The starting design is a 124-residue nanobody that finds no well-defined position on its target, a DUF1795 domain-containing protein from Thermaceae. All structures and binding effects described here are computed, and only experiment could confirm them.

The target sequence is: MNKALMTLSVAVLCGALSLAQTQTAPEPRSVGDIPDSQAFVRYTNAEGGYSLEVPEGWARTVQGSSSEFAAKFNRLSLSLQKVTAMPTMQSVKTAELKILQKDRSVQVKSVKAVSLPSGSAVLIQFESQSQPNAVTGQRVALENDLYLLYKGGREIMLTLSAPKGADNVDAWKRMAHSFTWR

The starting nanobody is: QVQLQESGGGLEQAGDSLRLSCAASGLTSIFSAIGWFRQAPGKEREFVAYIRVLGGGTYYTNSVKGRFTISRDNAKNTVYLQMNSLKPEDTAVYYCARRDEYSLKPFDDGNVYWGQGTQVTVSS

The predicted pose of the binder on its target:
Amino acid sequence: MNKALMTLSVAVLCGALSLAQTQTAPEPRSVGDIPDSQAFVRYTNAEGGYSLEVPEGWARTVQGSSSEFAAKFNRLSLSLQKVTAMPTMQSVKTAELKILQKDRSVQVKSVKAVSLPSGSAVLIQFESQSQPNAVTGQRVALENDLYLLYKGGREIMLTLSAPKGADNVDAWKRMAHSFTWR
Amino acid sequence: QVQLQESGGGLEQAGDSLRLSCAASGLTSIFSAIGWFRQAPGKEREFVAYIRVLGGGTYYTNSVKGRFTISRDNAKNTVYLQMNSLKPEDTAVYYCARRDEYSLKPFDDGNVYWGQGTQVTVSS
């Protein structure tokens, strides 16, 4: 990160010139990017009857058919419910969206039907806030992808969360598209 | 402004069933977990079960798996603990708790709201 390229600079410079205008508003120090070098391993939850690629080295908590993988504010979680019908864009309006919108920090960005290799799904994309840090009181703005995956009376809720502005599109797609029913 | 009110405790015989309720008021974070801890006389409070608001993921301590079931009624904002096949070892004060963090670590006391407790007594 030592981009003091301007310090050697030739320049002309007049060097004092620029340091002031290169100061932008401070960015949050939250680290939300999953690095391109992140290794992934295949995880299978036998009780839940599913498998997907998950980031290696994330803290994992597994109980029955439920799974969580976390690194700081980055989270992948899966939970299974028995349901009587496939989720649709209409059904989520009277169910999942109502739950989400009870959290006043939630701003729903889109609801769409998607096709995954594992089948049709509903994707809800929304922003939210973390709980406050217990010491500092600060909250982190979060981006969330929520997939509702259905097969034969079973619904998996797959949730991906990270600090807002993180560049995780490829990693999140990799995890969601690697999902398979077992 | 979170308030938790337990109900449903009582005296039961071994092998019987009992259902505890926890009514939660106030705004709920989608990343919250609501659940139950218990404290037997002379022992530390221990985790029993919890359920996540988003996704409904459930988690149980080993000694209650298969006997206890936690569930949530989203419309009533109420969490239930169905306690089947009760044992004398289940005798304790049961506390409803809400945890407002992403973590699945039920024993971290940061950002936890506690109810007042309800007594469950199981006689042999």
């Amino acid at each position: 990160m030592n981009k003091a390229l301007m310090t050697l600079s030739v320049a002309v410079l007049c060097g004092a010139l620029s340091l002031a205008q290169t100061q932008t508003a401070p960015e949050p120090r939250s680290v939300g990017d999953i690095p391109d070098s992140q290794a992934f391993v295949r995880y299978t939850n036998a009780e839940g009857g599913y498998s997907l690629e998950v980031p290696e080295g994330w803290a994992r908590t597994v109980q029955g058919s439920s799974s969580e993988f976390a690194a700081k504010f980055n989270r992948l979680s899966l939970s299974l419910q028995k349901v009587t019908a496939m989720p649709t864009m209409q059904s989520v309006k009277t169910a999942e969206l109502k739950i989400l919108q009870k959290d006043r920090s939630v701003q729903v960005k889109s609801v769409k039907a998607v096709s995954l290799p594992s089948g049709s799904a509903v994707l809800i994309q929304f922003e939210s806030q973390s709980q406050p840090n217990a010491v500092t009181g600060q909250r982190v703005a979060l981006e969330n992808d929520l997939y509702l995956l259905y097969k034969g009376g079973r619904e998996i809720m797959l949730t991906l969360s990270a600090p807002k502005g993180a560049d995780n599109v490829d990693a999140w797609k990799r995890m969601a598209h690697s999902f398979t029913w077992r | 402004q979170v308030q938790l009110q337990e109900s449903g405790g009582g005296l039961e015989q071994a092998g019987d069933s009992l259902r505890l309720s926890c009514a939660a008021s106030g705004l709920t974070s989608i990343f919250s977990a609501i659940g139950w801890f218990r404290q037997a006389p002379g022992k530390e409070r221990e985790f029993v079960a919890y359920i996540r608001v988003l996704g409904g993921g459930t988690y149980y301590t080993n000694s209650v798996k298969g006997r206890f079931t936690i569930s949530r009624d989203n419309a009533k904002n109420t969490v239930y603990l169905q306690m089947n096949s009760l044992k004398p070892e289940d005798t304790a004060v049961y506390y409803c708790a809400r945890r407002d963090e992403y973590s699945l670590k039920p024993f971290d006391d940061g950002n936890v709201y506690w109810g007042q407790g309800t007594q469950v007594t199981v006689s042999s």

Residues are numbered sequentially along each chain, not by an antibody scheme. Every replacement is made in the nanobody, and each trial is compared with the best design so far, called the working design.

Trial 1 makes I30Y in CDR1, where the isoleucine has no contacts that can be reliably assigned. Predicted affinity increases, and the variant becomes the working design. The nanobody now has a defined placement, with Y30 lying against target L100, D103, V106, F126 and S128 and hydrogen bonding to S128. A ring tipped with a hydroxyl probably suits this hydrophobic patch and its polar rim.

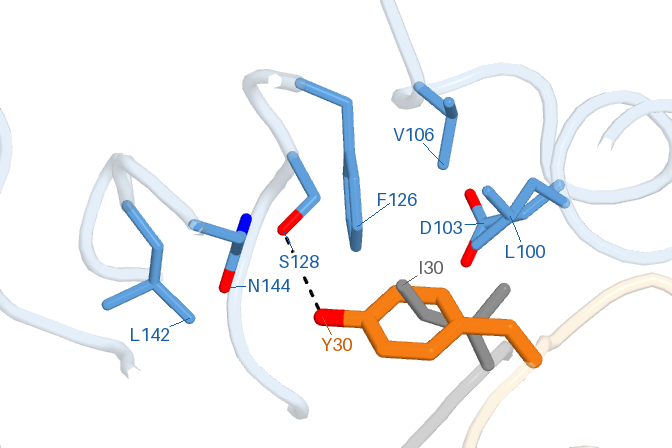
I30Y near target L100, D103, V106, F126 and S128, with the old side chain gray, the new one orange and target residues blue. These views use one predicted model apiece and draw its polar contacts as dashes; the discussion ignores those that don't recur across predictions.

Trial 2 is S29L+R52I+G57R. In CDR2, R52 forms a salt bridge with target E68 and G57 grazes target S79, while S29 in CDR1 brushes target D103. The combination is predicted to be strongly deleterious. No reliable placement remains, perhaps because the salt bridge is lost, although the effects cannot be separated.

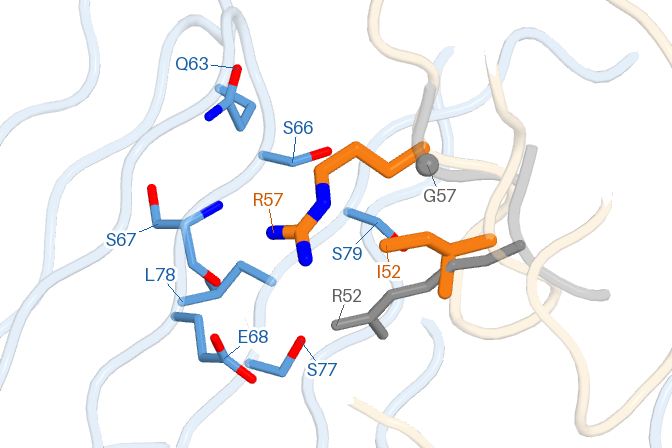
G57R and R52I, laid onto the earlier pose, near target Q63, E68, S77 and S79.

Trial 3, L54F, changes a CDR2 leucine that rests against target I99 and M157. The modelled interaction gets much weaker, and the binding mode becomes uncertain. The site lies where a target helix meets a strand and may be too confined for a rigid ring.

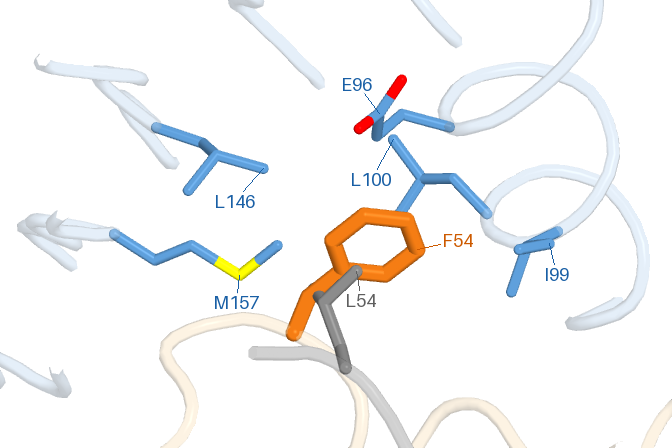
L54F beside target E96, I99, L100, L146 and M157.

In trial 4, R52K exchanges the arginine paired with target E68 for another cation. Predicted affinity decreases sharply, leaving no dependable pose. Charge alone seems insufficient here, and arginine's reach or its flat, hydrogen-bonding guanidinium group may be needed.

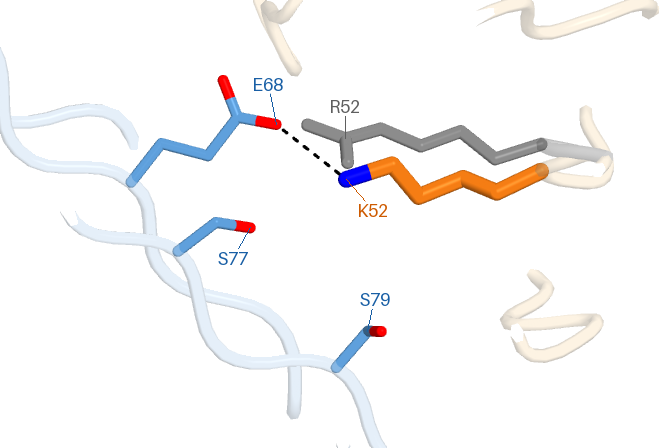
R52K with target E68, S77 and S79.

Trial 5 applies Y59T to a CDR2 tyrosine lying against target Q63. This is predicted to destabilize the complex greatly, and the nanobody loses its defined position. Threonine keeps a hydroxyl but is probably too short to cover the glutamine as the ring does.

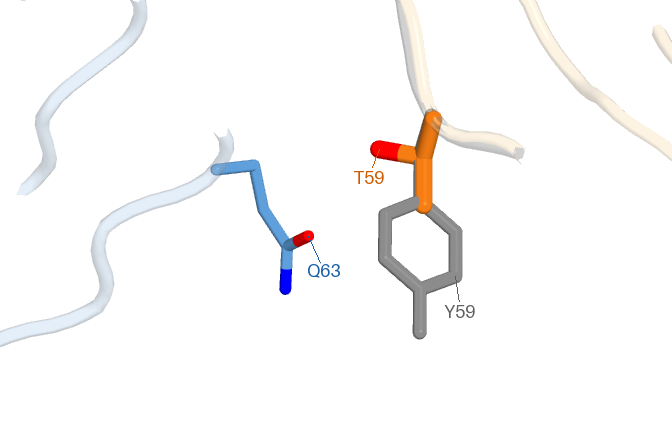
Y59T, laid onto the earlier pose, beside target Q63.

Trial 6 combines Y30S+Y59L+Y102V. Y30 occupies the patch around target F126, Y59 meets target Q63, and Y102 in CDR3 leans on target R75 and S77. A large decrease in predicted affinity follows, with no settled pose. The loss of so much aromatic surface is a plausible cause, but no single replacement can be blamed.

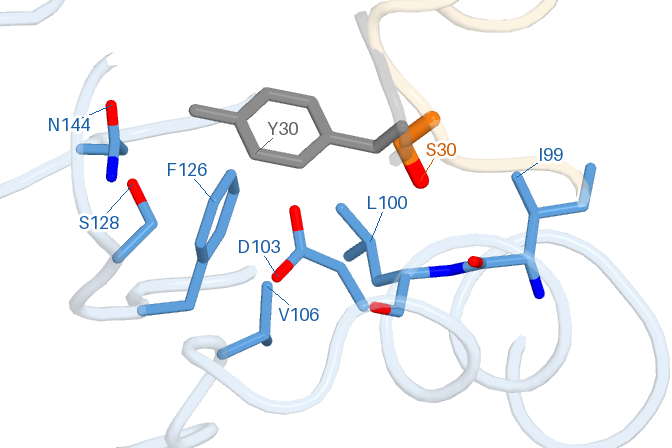
Y30S, laid onto the earlier pose, near target L100, V106, F126 and S128.

Trial 7, Y102W, alters only the tyrosine next to target R75 and S77. The modelled interaction gets much stronger, and the replacement is carried forward. W102 keeps those contacts and adds a backbone hydrogen bond to target Q131. The larger indole may cover the surface better and position the CDR3 backbone for that bond.

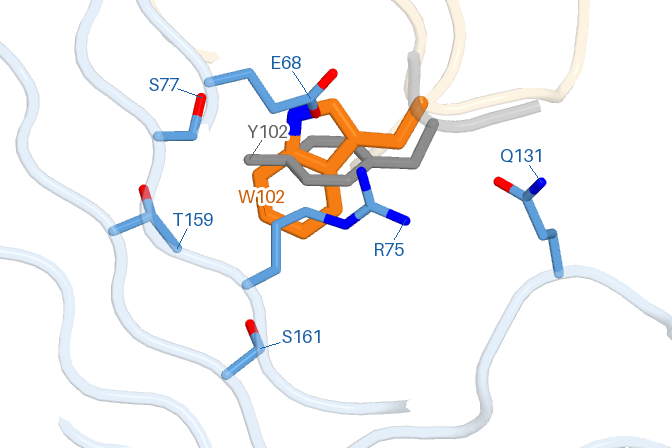
Y102W among target R75, S77, Q131 and T159.

Trial 8, S29A, removes the hydroxyl from a serine in marginal contact with target D103. It is predicted to be strongly deleterious. Alanine makes the same faint contact, so the contacts do not explain the result.

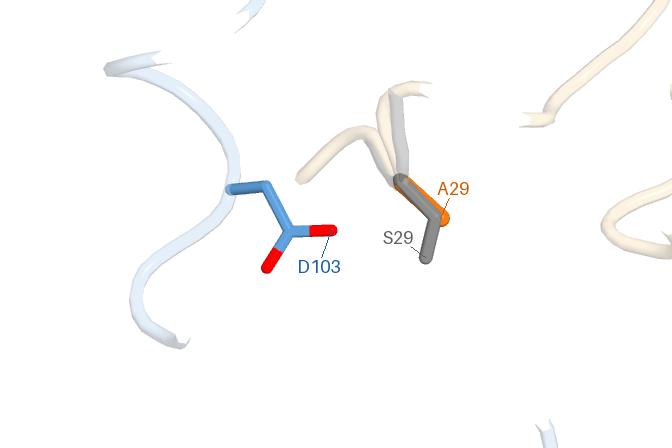
S29A beside target D103.

Trial 9 introduces L54V+Y59R+L104N. L54 now sits against target E96, I99, L146 and M157, Y59 against target Q63, and L104 of CDR3 across target strand residues T61, S66, S67 and E68. Predicted affinity decreases steeply, and no convincing placement is found. Each replacement could reduce nonpolar packing, though their shares are unknown.

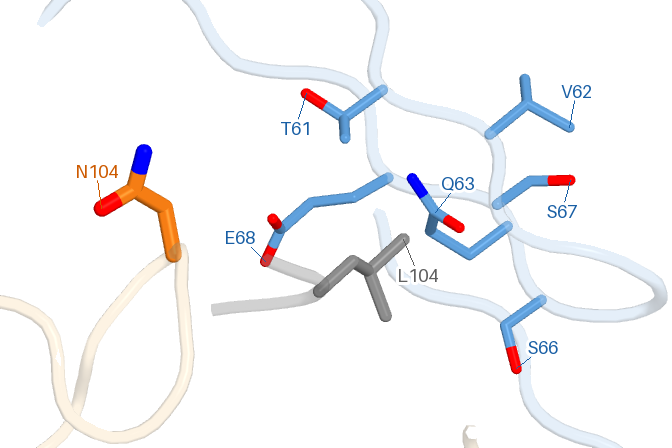
L104N, laid onto the earlier pose, near target T61, Q63, S66, S67 and E68.

Trial 10, Y30I, restores the starting residue in place of a tyrosine that fills its patch, bonds to target S128 and now makes a backbone hydrogen bond to target D103. The reversal is predicted to destabilize the complex greatly. Isoleucine still meets target L100, V106 and F126 but forms neither bond. Binder Y59 gains contact with target S66, while F31 and W102 lose their links to target Q131. Hydrophobic contact thus appears to be only part of what tyrosine supplies.

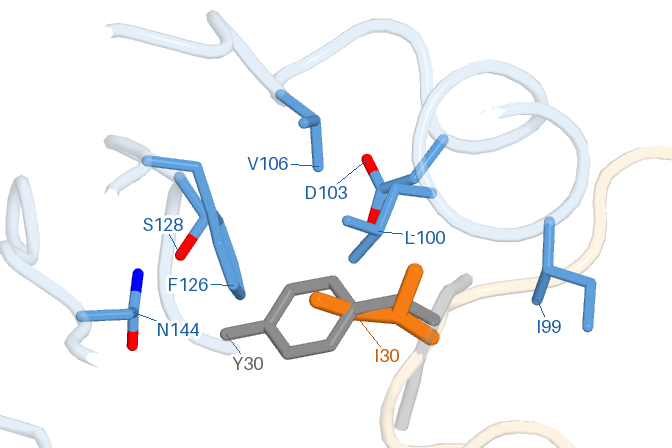
Y30I with target L100, D103, V106, F126 and S128.

Trial 11 makes G55T at a CDR2 glycine that skims target S79, L80, Q81 and M157. The modelled interaction gets far weaker and has no clear geometry. A branched side chain may crowd the target strands or strain the loop.

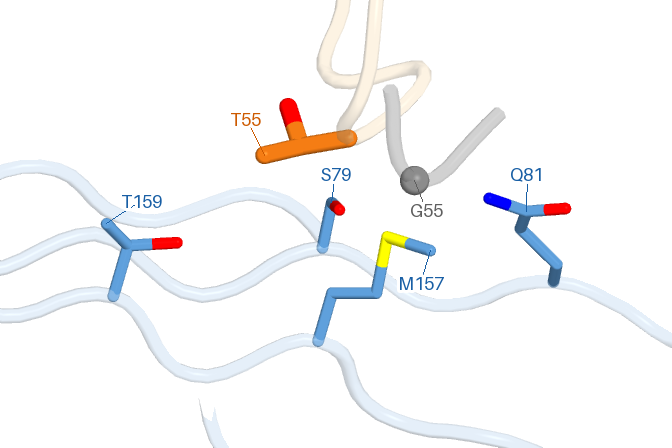
G55T near target S79, Q81, M157 and T159.

With Y30E, trial 12 replaces the ring that contacts target L100, D103, V106, F126 and S128. Predicted affinity decreases greatly, and the pose is unresolved. A carboxylate is probably costly to bury among hydrophobic residues, particularly close to an aspartate.

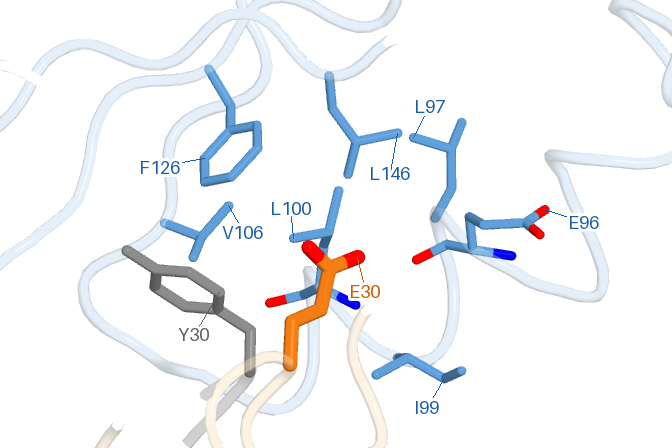
Y30E, laid onto the earlier pose, near target I99, L100, V106 and F126.

Trial 13 is F31R+A33I+V53I. In CDR1, F31 lies on target loop residues S130 and Q131 and A33 has no lasting target contact, while V53 in CDR2 just reaches target I99. The set is predicted to be beneficial and enters the working design. R31 hydrogen bonds to target Q131 and the backbone of Q129, whereas the isoleucines add no contacts. Elsewhere, binder Y50 bonds to target Q63, framework R72 bonds to target Q81, and R52 settles against target S79, although W102 loses target R75 and its bond to Q131. Arginine plausibly suits the polar loop, but the isoleucines may also help by shaping the nanobody, so the credit belongs to the set.

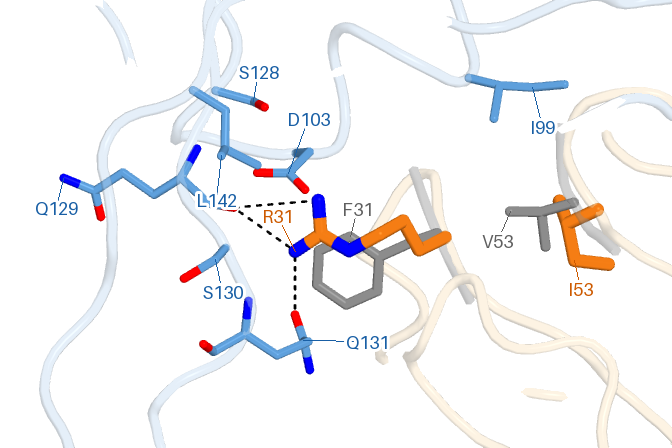
F31R and V53I with target I99, Q129, S130 and Q131.

Trial 14 makes R52H+G56I+L104F. At this stage R52 bonds to target S77 and rests on S79, and G56 lightly contacts target L80 and Q81. L104 covers target Q63, S66, S67 and E68, with a backbone hydrogen bond to Q63. The modelled interaction gets much weaker. H52 has no stable partner, I56 meets target Q81, and F104 covers the same residues as leucine did. Binder S29 gains a bond to target Q131, but R31 loses its own, and the Y50 and R72 bonds disappear. The disrupted polar network may explain the decline, without identifying which replacement causes it.

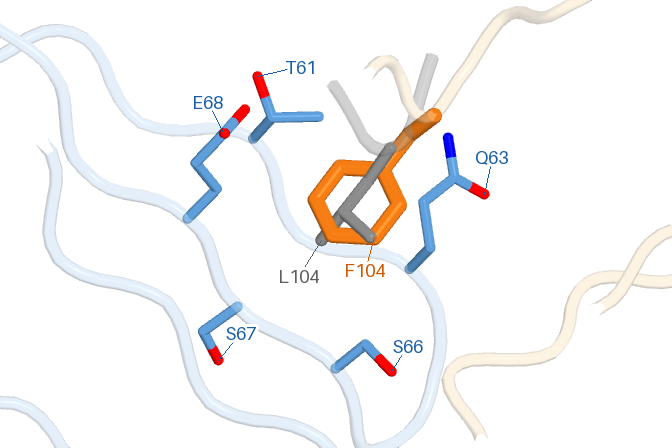
L104F over target T61, Q63, S66, S67 and E68.

Trial 15 brings together L54D+G56S+S103R. L54 nestles against target E96, I99, L100 and M157, while G56 only skirts target L80 and Q81, as S103 in CDR3 does target E68. The combination is predicted to be highly deleterious, and the nanobody has no secure placement. An aspartate in a mostly nonpolar site beside target E96 is a likely contributor, though it is not tested alone.

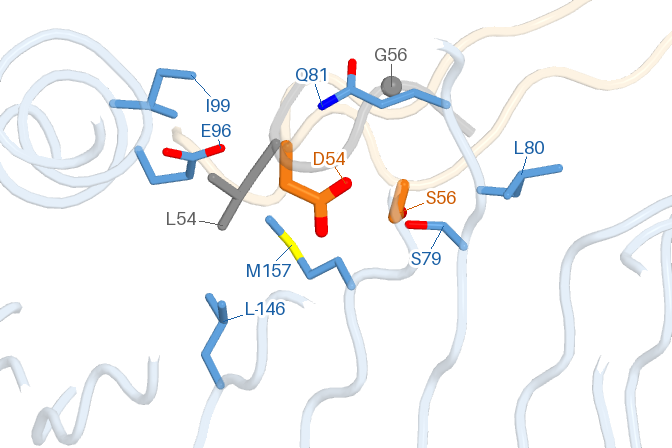
L54D and G56S, laid onto the earlier pose, near target Q81, E96, I99 and M157.

Trial 16, L54R, changes just the leucine between the target helix and M157. Predicted affinity again decreases sharply, with no trustworthy pose. Any attraction to target E96 apparently fails to offset the cost of fitting a long, charged side chain here.

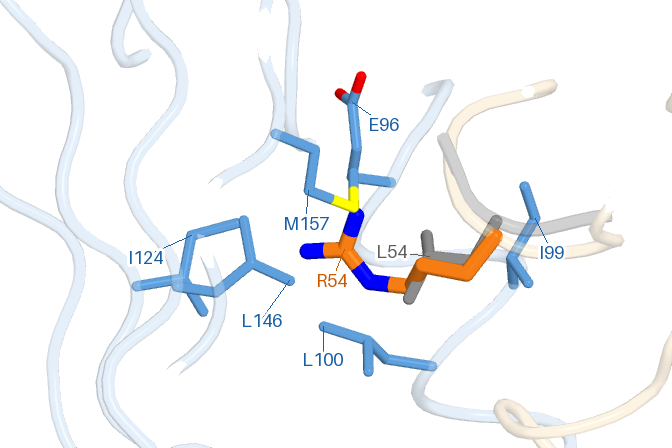
L54R, laid onto the earlier pose, near target E96, I99, L100 and M157.

Trial 17 places G55D at the glycine bordering target S79, L80, Q81 and M157. It is predicted to destabilize the complex. D55 contacts target S79 and M157, and binder S29 and G57 gain bonds to target Q131 and S79, respectively. However, the bonds from T28 to target D103, R31 to target Q131 and Y50 to target Q63 are lost. Making room for a side chain seems to shift the wider interface.

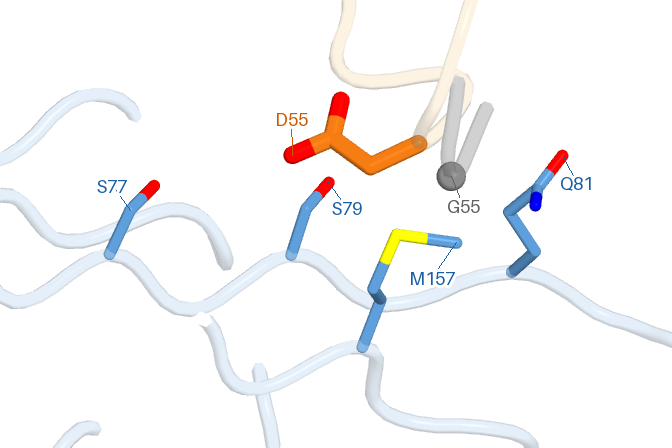
G55D beside target S77, S79, Q81 and M157.

Trial 18, Y50W, enlarges a CDR2 residue that both lies against and hydrogen bonds to target Q63. The replacement is predicted to be about neutral and is not kept. W50 preserves both interactions and reaches target S66, and L54 gains target L146. These gains may be cancelled as R52 releases target S77 and S79 and R72 loses its bond to target Q81.

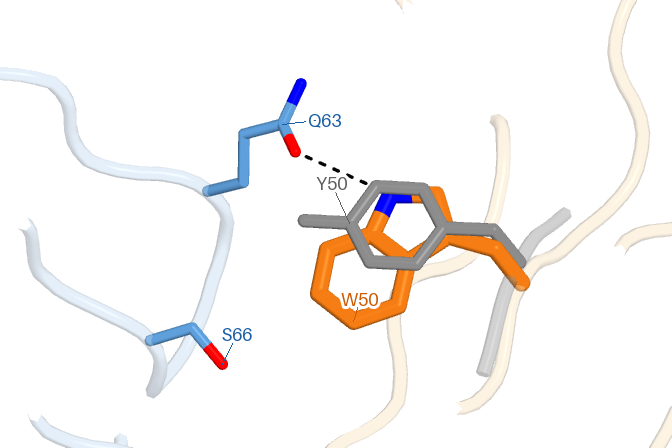
Y50W with target Q63 and S66.

The best design overall is the one from trial 13, which carries I30Y+F31R+A33I+V53I+Y102W. Its predicted affinity is far greater than that of the start, and its interface is modelled with confidence.

Its sequence is: QVQLQESGGGLEQAGDSLRLSCAASGLTSYRSIIGWFRQAPGKEREFVAYIRILGGGTYYTNSVKGRFTISRDNAKNTVYLQMNSLKPEDTAVYYCARRDEWSLKPFDDGNVYWGQGTQVTVSS

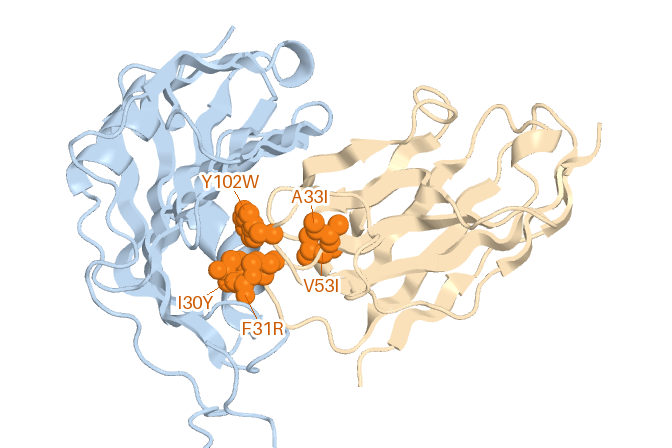
The whole final complex, with the target pale blue, the nanobody pale orange and the side chains that differ from the start as orange spheres.

Against this target, the predictions favor a binder with well-fitted aromatic and aliphatic anchors surrounded by hydrogen bonds. The clearest preferences are tyrosine at 30, covering target L100, V106 and F126 while bonding to S128, and tryptophan at 102, lying on target S77 and T159. In CDR2 they favor leucine at 54 against the target helix and M157, arginine at 52 near target E68, S77 and S79, and glycine at 55. Target Q63 is flanked by rings, with tyrosine preferred to threonine at 59 and either tyrosine or tryptophan accepted at 50. Arginine at 31 by the target's Q129 to Q131 loop and leucine at 104 across its strands also carry the interface, although their support comes only from combined replacements. Binder T28, R72, N77 and D100 add hydrogen bonds to target D103, Q81, K102 and Q131, respectively. The predictions disfavor smaller or acidic residues at 30, phenylalanine or charge at 54, threonine or aspartate at 55, and even the seemingly conservative R52K and S29A.